# Reading the interface between a minibinder and very short patch repair protein

The starting design is a 70-residue minibinder that lays two helices against its target, very short patch repair protein. All structures and binding effects described here come from computation, and none from measurement in a laboratory.

Target sequence: MQPLNARTTSAMSKVRQERTTPEERVATVLRELGKAYRRNVRNLPGKPDFANRSKGWVVQVHGCFWHHHDCKRGTVPVNNREEWLVKFAANRVRDQRVEADLRGMGLEVVTVWECETRHHVALTERLVNLR

Starting design: MSLSKEEREELKEIVQELFDIAMKLHDAITALDEKAPGSDQELANIAYDLFDAMNKLMSIIQDLNEAVNQ

Modelled complex:
């Protein structure tokens, strides 16, 4: 297939250099691995980003900031530090409850961090064993 | 980035203001989600969409934070 023209091809290359979301990166890997899924599953605890009910799994994409991941993106803001720490602790409790609820329904839960989605090989290794 | 020291410090203050706004936004969306019972599908969908938008906003704020602190 021929590209439209040199200018159009260049513009599309610049669009591809623009930001992709962590969820889009996960979706891409799931498709490459041939995993069937539904997106934005609002009727499950935690409204996970991806699920396959018949195969029995859920993939959650956690933002590193809100879920306070131990990485560069999990930085606690300088202002109002104690308020942030309280909020992160509350989020952690909620995260544990959501995971327990999902597992109580018999679902395998895989949680992928935003920062992990930037590394395609590592992300693939996290998802390859999903049914 | 080829920012002066003064410009970098001003951007760091803006990043802190964006974090403060995000905290209040998160509180409001969380309150909506808690008050929108699962039986009200329209409110639950709206709360879900707001969480999704806020998560995207935070990713961009963190990209700015990383850029300002390099």
């Amino acid at each position: 297939m021929q590209p439209l023209n040199a200018r159009t091809t260049s513009a599309m290359s610049k669009v591809r250099q623009e930001r992709t979301t962590p969820e889009e990166r996960v979706a891409t890997v799931l498709r490459e691995l041939g995993k069937a899924y539904r997106r934005n599953v609002r009727n499950l605890p935690g409204k996970p980003d991806f699920a396959n009910r018949s195969k029995g799994w859920v993939v959650q994409v956690h933002g590193c900031f809100w879920h306070h991941h131990d990485c560069k993106r999990g930085t606690v803001p300088v202002n109002n530090r104690e308020e942030w720490l309280v909020k992160f602790a509350a989020n952690r409790v909620r995260d544990q409850r959501v995971e327990a609820d999902l597992r109580g329904m018999g679902l395998e839960v895989v949680t992928v961090w935003e920062c992990e989605t930037r590394h395609h090989v590592a992300l693939t290794e996290r998802l390859v064993n999903l049914r | 980035m080829s920012l002066s020291k003064e410009e970098r410090e001003e951007l760091k203050e803006i990043v802190q203001e964006l974090f403060d706004i995000a905290m209040k936004l998160h509180d409001a969306i969380t309150a909506l989600d808690e008050k929108a019972p699962g039986s009200d599908q329209e409110l639950a969908n709206i709360a879900y969409d707001l969480f999704d938008a806020m998560n995207k906003l935070m990713s961009i704020i963190q990209d700015l934070n990383e850029a300002v602190n390099q």

Binder F19, H26, M54 and M58 gather around the target's aromatic pair, F65 and W66. On helix 1, binder D27 forms a salt bridge with target K87. Along helix 2, binder D49 pairs with target R42, and binder D63 and E66 pair with target R73. Each round mutates the current lead, the best design so far, and is judged against it.

## Along the two helices

Round 1. What do N55Y and Q62Y do? Binder N55 only grazes target W66, while Q62 rests on target F65 and hydrogen-bonds to the backbone of R73.

Result: Predicted affinity decreases, and the pair is dropped. The binder shifts, with Y55 against target H62, G63 and W66, and Y62 bonding to the backbone of target K72. Accommodating the larger rings may cost more than the new contacts return.

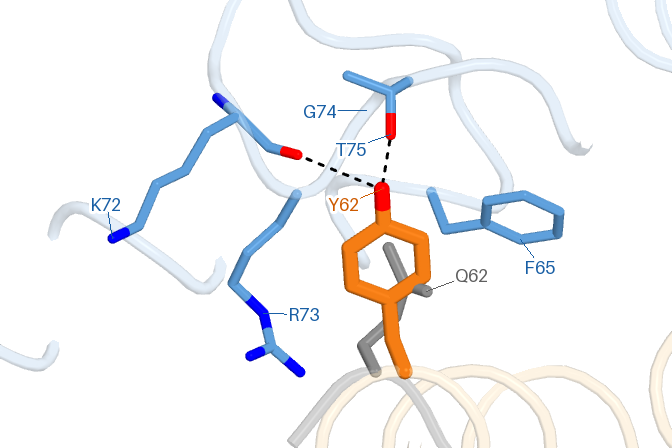
Q62Y beside target F65, K72 and R73, with the old side chain gray, the new one orange and target residues blue. The close-ups each come from a single predicted structure, whose polar contacts are dashed; only those that persist from model to model count as bonds in the text.

Round 2. How do Y48Q and M54P fare? Binder Y48 hydrogen-bonds to target N40 and lies against R42 and K47; M54 leans on target W66.

Result: The pair is predicted to be neutral and is not kept. Q48 retains only target K47, and the backbone of P54 hydrogen-bonds to target W66. Losses and gains may cancel.

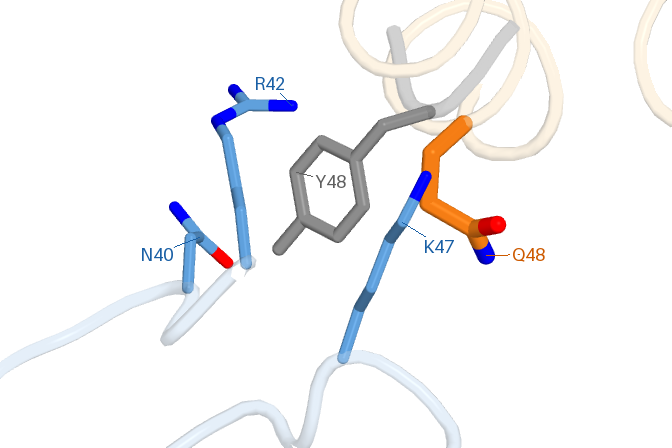
Y48Q with target N40, R42 and K47.

Round 3. What follows from D20E, A44L and I60Q? Binder D20 brushes target N79 and N80, A44 brushes target K47, and I60 rests on target R19.

Result: Predicted affinity is about unchanged, so the current lead stays. E20 hydrogen-bonds to target N80, while L44 and Q60 find no lasting partner. Binder D63 loses its salt bridges to target R19 and R118, perhaps offsetting the new bond.

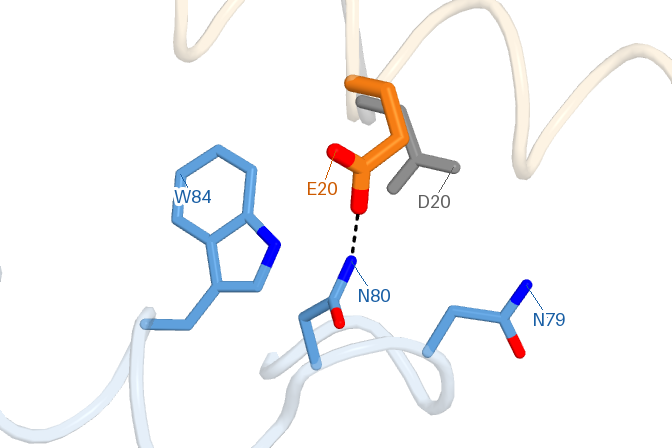
D20E with target N79, N80 and W84.

Round 4. What happens with Q16N, H26R and S59D? Binder Q16 bonds to the backbone of target N79, H26 sits against target W66 and K87, and S59 hydrogen-bonds to target R73 and E114.

Result: The set is predicted to be strongly deleterious and is discarded. No reliable bound arrangement emerges, so there are no new contacts to read. Repulsion is plausible, since R26 would approach target K87 and D59 would approach target E114.

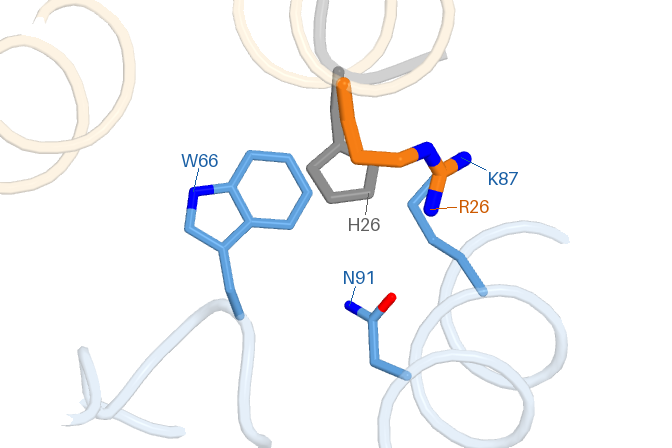
H26R, with the variant laid onto the earlier design's pose, near target W66, K87 and N91.

Round 5. What if H26R comes with M54Y? Both original binder residues touch target W66, and H26 also meets target K87.

Result: Predicted affinity decreases sharply, and neither mutation is kept. Again the binder cannot be placed with confidence. Suspicion falls on the shared H26R, though tyrosine could also crowd target W66.

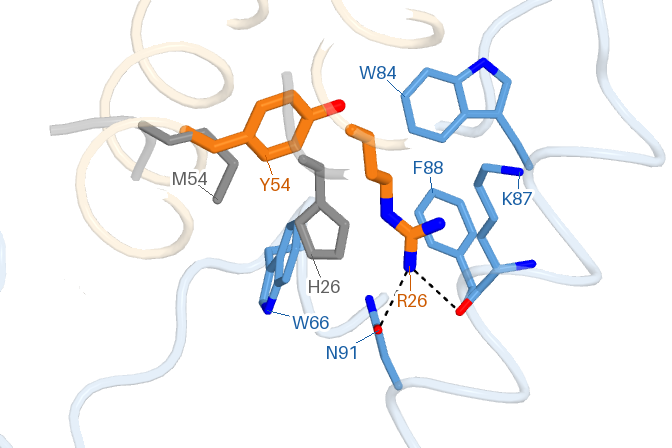
H26R and M54Y among target W66, W84, K87, F88 and N91.

## The connecting loop and the aromatic patch

Round 6. How does the complex respond to P37Y and Y48Q? Binder P37, in the loop between the helices, has no lasting target contact; Y48 meets target N40, R42 and K47.

Result: The pair is predicted to stabilize the complex, and this variant becomes the current lead. The binder shifts. Y37 nestles among target P45, R97, V98 and D101, hydrogen-bonding to D101, while Q48 touches target G46 and K47 and bonds to R94. Since Y48Q brings no evident gain in round 2, the tyrosine's new foothold is the likelier cause, although it is not tested alone.

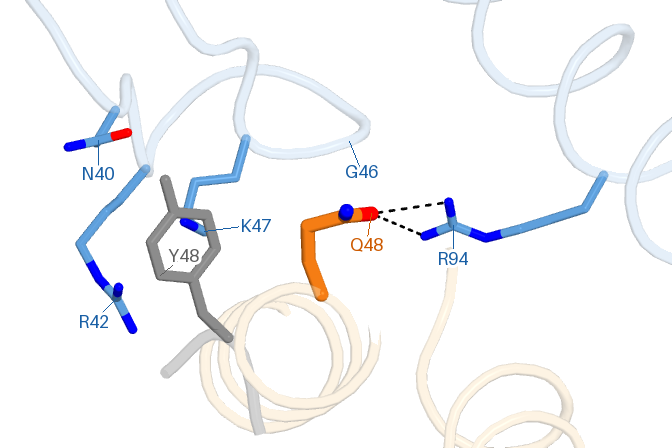
Y48Q with target N40, R42, G46, K47 and R94.

Round 7. What is the effect of F19R and M58Q? Binder F19 now lies on target P77 and W84, and M58 on target F65 and W66.

Result: The mutations are predicted to destabilize the complex and are left behind. R19 and Q58 reach the same partners, but binder Y37 loses target P45 and V98. Polar groups probably suit these nonpolar rings poorly, because they shed water without gaining compensating bonds.

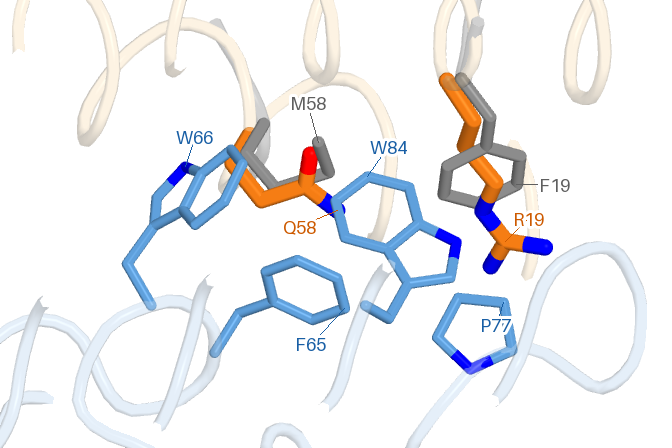
F19R and M58Q with target F65, W66, P77 and W84.

Round 8. Where do D27E and Q62W take the design? Binder D27 pairs with target K87; Q62 touches target F65 and R73 and bonds to the R73 backbone.

Result: Predicted affinity decreases, so the current lead stands. E27 keeps the salt bridge. W62 covers target F65, R73 and T75 but lacks the bond to the R73 backbone, as does Y62 in round 1, suggesting that this bond matters more than extra surface.

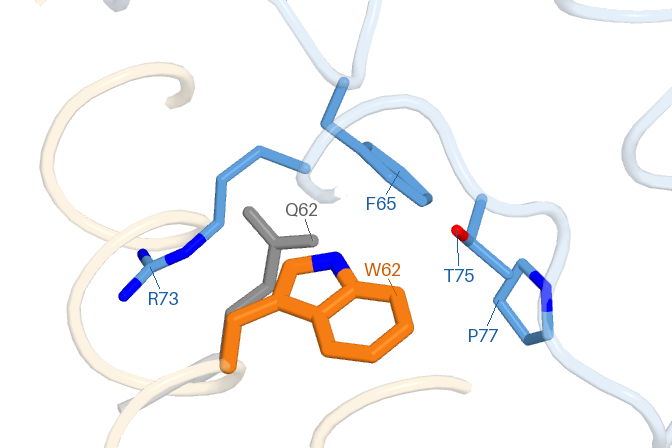
Q62W with target F65, R73, T75 and P77.

Round 9. What comes of D20N, M54P and N65D? Binder D20 skims target N80, M54 rests on target W66, and binder N65 has no regular partner on the target.

Result: Predicted affinity increases, and all three are carried forward. N20 hydrogen-bonds to target N80. P54 both touches target W66 and bonds to it through the backbone, and binder A22 also reaches that ring. Proline often strains a helix, but its compactness may let the tryptophan settle closer. The credit is uncertain, since M54P is also part of the neutral round 2.

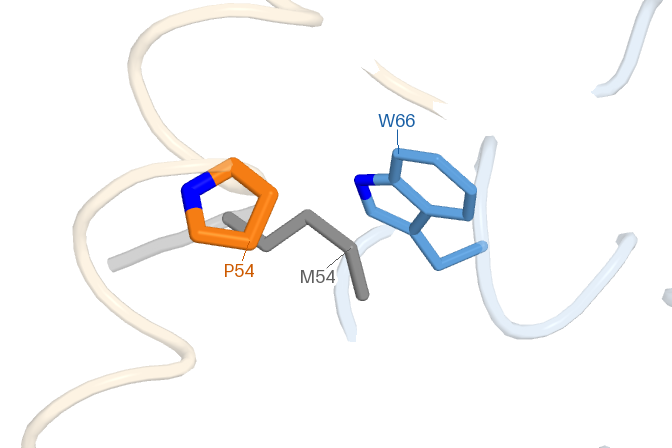
M54P beside target W66.

Round 10. What do F19Y and A47V change? Binder F19 now contacts target F65 and P77, while A47 makes no persistent contact.

Result: The predicted effect is neutral, and the current lead is retained. Y19 keeps both partners and V47 gains none. Either aromatic ring appears to serve at binder position 19.

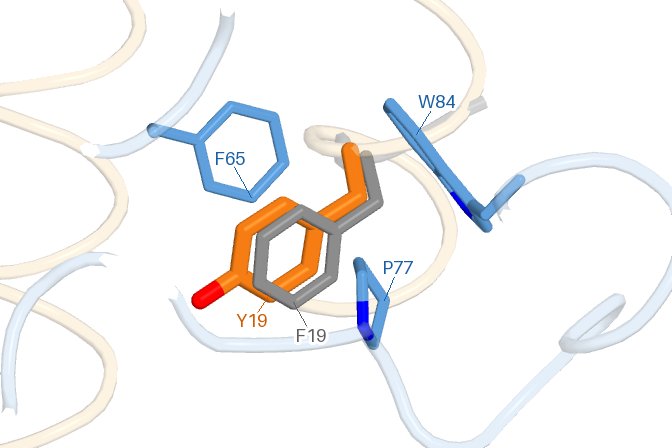
F19Y with target F65, P77 and W84.

Round 11. How do Q16R, F51Y and M58I play out? Binder Q16 touches target N79 and bonds to its backbone, F51 grazes target R94, and M58 covers target F65 and W66.

Result: Predicted affinity holds about level, and the set is not adopted. R16 keeps the contact without the bond, Y51 remains marginal, and I58 covers both rings. Together with round 7, this suggests that nonpolar character matters more than exact shape at binder position 58.

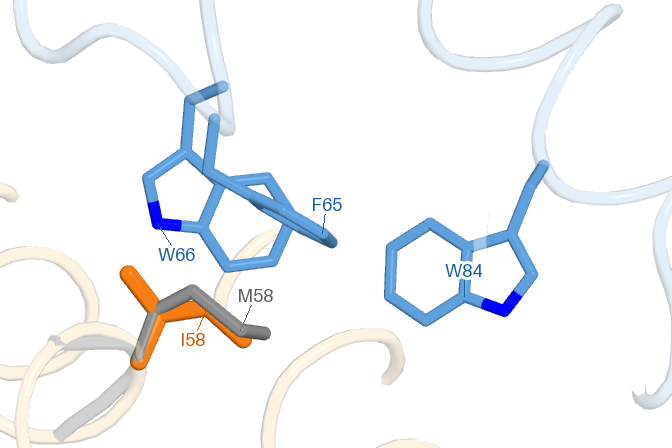
M58I with target F65, W66 and W84.

Round 12. What about H26F and P54V? Binder H26 touches target W66 and K87 and now hydrogen-bonds to K87; P54 touches and bonds to target W66.

Result: The pair is predicted to be deleterious and is set aside. V54 preserves the proline's contacts, but F26 trades target K87 for N91, and binder A22 loses target W66. Phenylalanine cannot replace histidine's hydrogen bond, which may explain part of the loss.

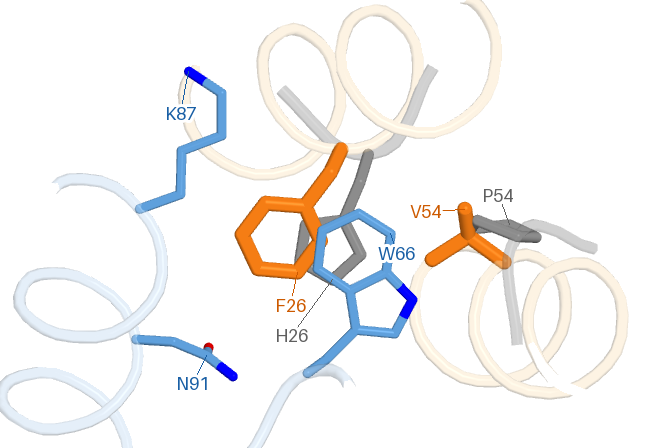
H26F and P54V with target W66, K87 and N91.

## The charged flanks

Round 13. What happens with T30K and D63Y? Binder T30 lightly touches target K87, and D63 forms a salt bridge with target R73.

Result: The mutations are predicted to destabilize the complex greatly and are rejected. K30 scarcely reaches target N91, Y63 only skims target R19 and R73, and binder H26 loses target K87. Removing a salt bridge and adding positive charge near a basic surface could both contribute.

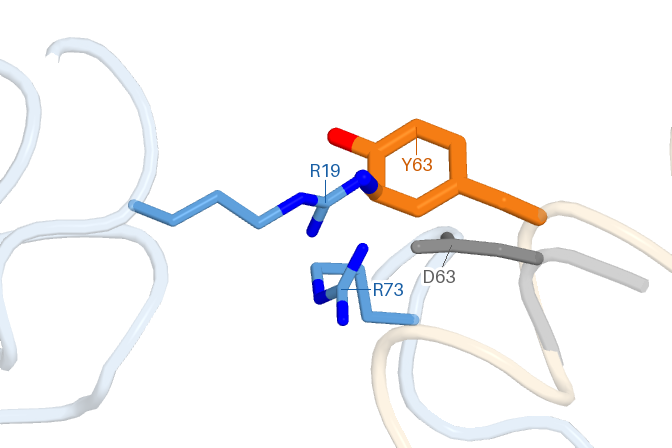
D63Y with target R19 and R73.

Round 14. How do I60D and D63N fare? Binder I60 has no lasting target contact in the current lead, while D63 pairs with target R73.

Result: The pair is predicted to be beneficial and enters the current lead. N63 holds target R73 with a hydrogen bond, and D60 has no steady partner. Elsewhere, binder D49 gains a salt bridge to target R42, and N20 loses its bond to target N80. These contacts do not clearly explain the gain.

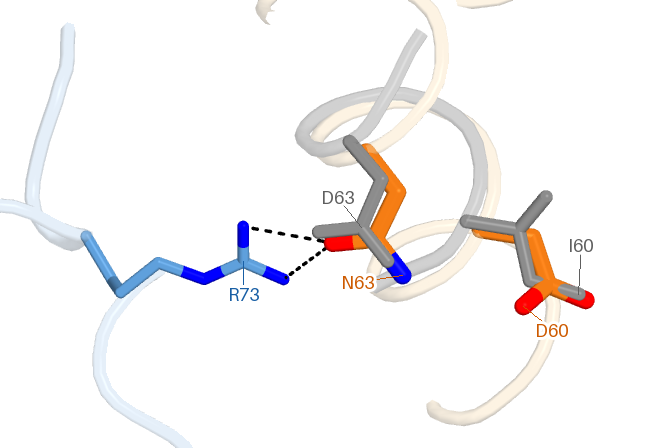
D63N and I60D with target R73.

Round 15. What follows from F19Y and N63D? Binder F19 sits on target F65 and P77, and N63 hydrogen-bonds to target R73.

Result: Predicted affinity is essentially the same, so the current lead remains. Y19 keeps its partners and D63 restores the salt bridge. Aspartate and asparagine seem interchangeable here, which hints that I60D contributes in round 14, perhaps through longer-range attraction to the basic surface.

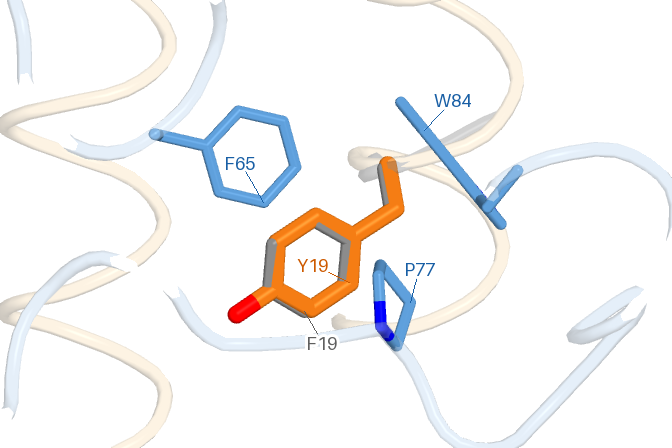
F19Y beside target F65, P77 and W84.

Round 16. What do Y37L, D49K and P54F do? Binder Y37 sits among target P45, R97, V98 and D101, D49 pairs with target R42 and K47, and P54 touches and bonds to target W66.

Result: Predicted affinity decreases steeply, and the set is discarded. The binder shifts, L37 and K49 have no lasting contacts, and F54 touches target W66 without the backbone bond. The lost loop contacts, reversed charge and added bulk are all plausible causes.

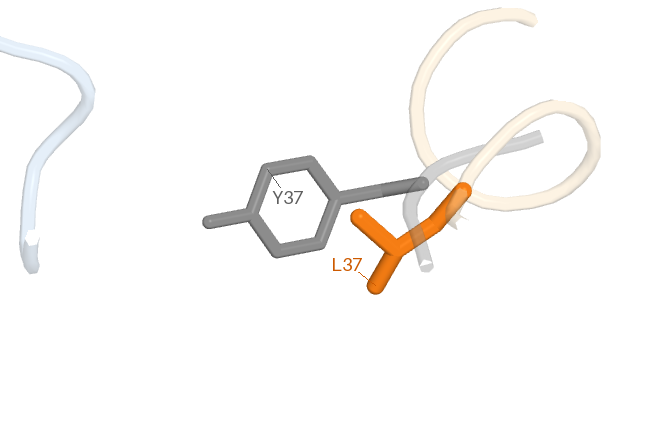
Y37L, with the old binder laid onto the new pose and no target residue close enough to be drawn.

## The whole interface

The best design overall comes from round 14 and carries D20N, P37Y, Y48Q, M54P, I60D, D63N and N65D. Its predicted affinity is far higher than the starting design's, and its interface is modelled with confidence.

Final design: MSLSKEEREELKEIVQELFNIAMKLHDAITALDEKAYGSDQELANIAQDLFDAPNKLMSDIQNLDEAVNQ

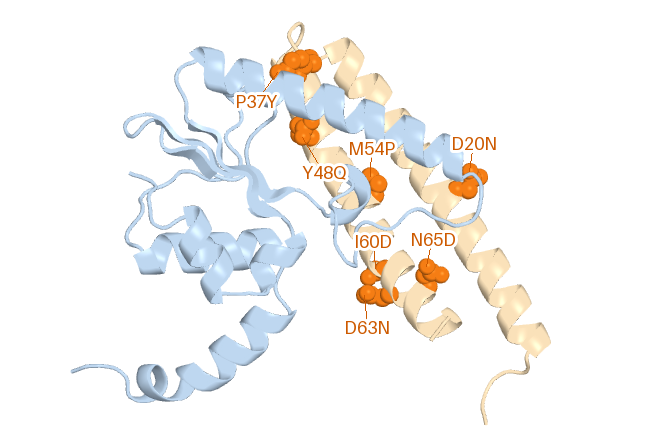
The final complex, with the target pale blue, the binder pale orange and side chains that differ from the start as orange spheres.

What does this target want from a binder? Because the mutations come in groups, each preference is an inference. At the center, the predictions favor covering target F65, W66 and P77 with an aromatic ring at binder position 19, a nonpolar side chain at 58 and a compact proline at 54. Binder H26 links target W66 and K87, and Y37 extends the interface to the patch around target D101.

On the flanks, the predictions favor acidic or neutral polar partners for the target's basic residues: binder D27 for target K87, E34 for target R94 and R97, and D49 for target R42 and K47. Around target R73, they favor binder Q62 for its bond to the backbone, with aspartate or asparagine at 63 and glutamate at 66.

The variants predicted to bind less well suggest what to avoid on the binder: arginine or phenylalanine at 26, large rings at 54, 62 or 63, strongly polar replacements at 19 and 58 together, loss of the tyrosine at 37, and lysine at 30 or 49, where it faces a surface that is already positive.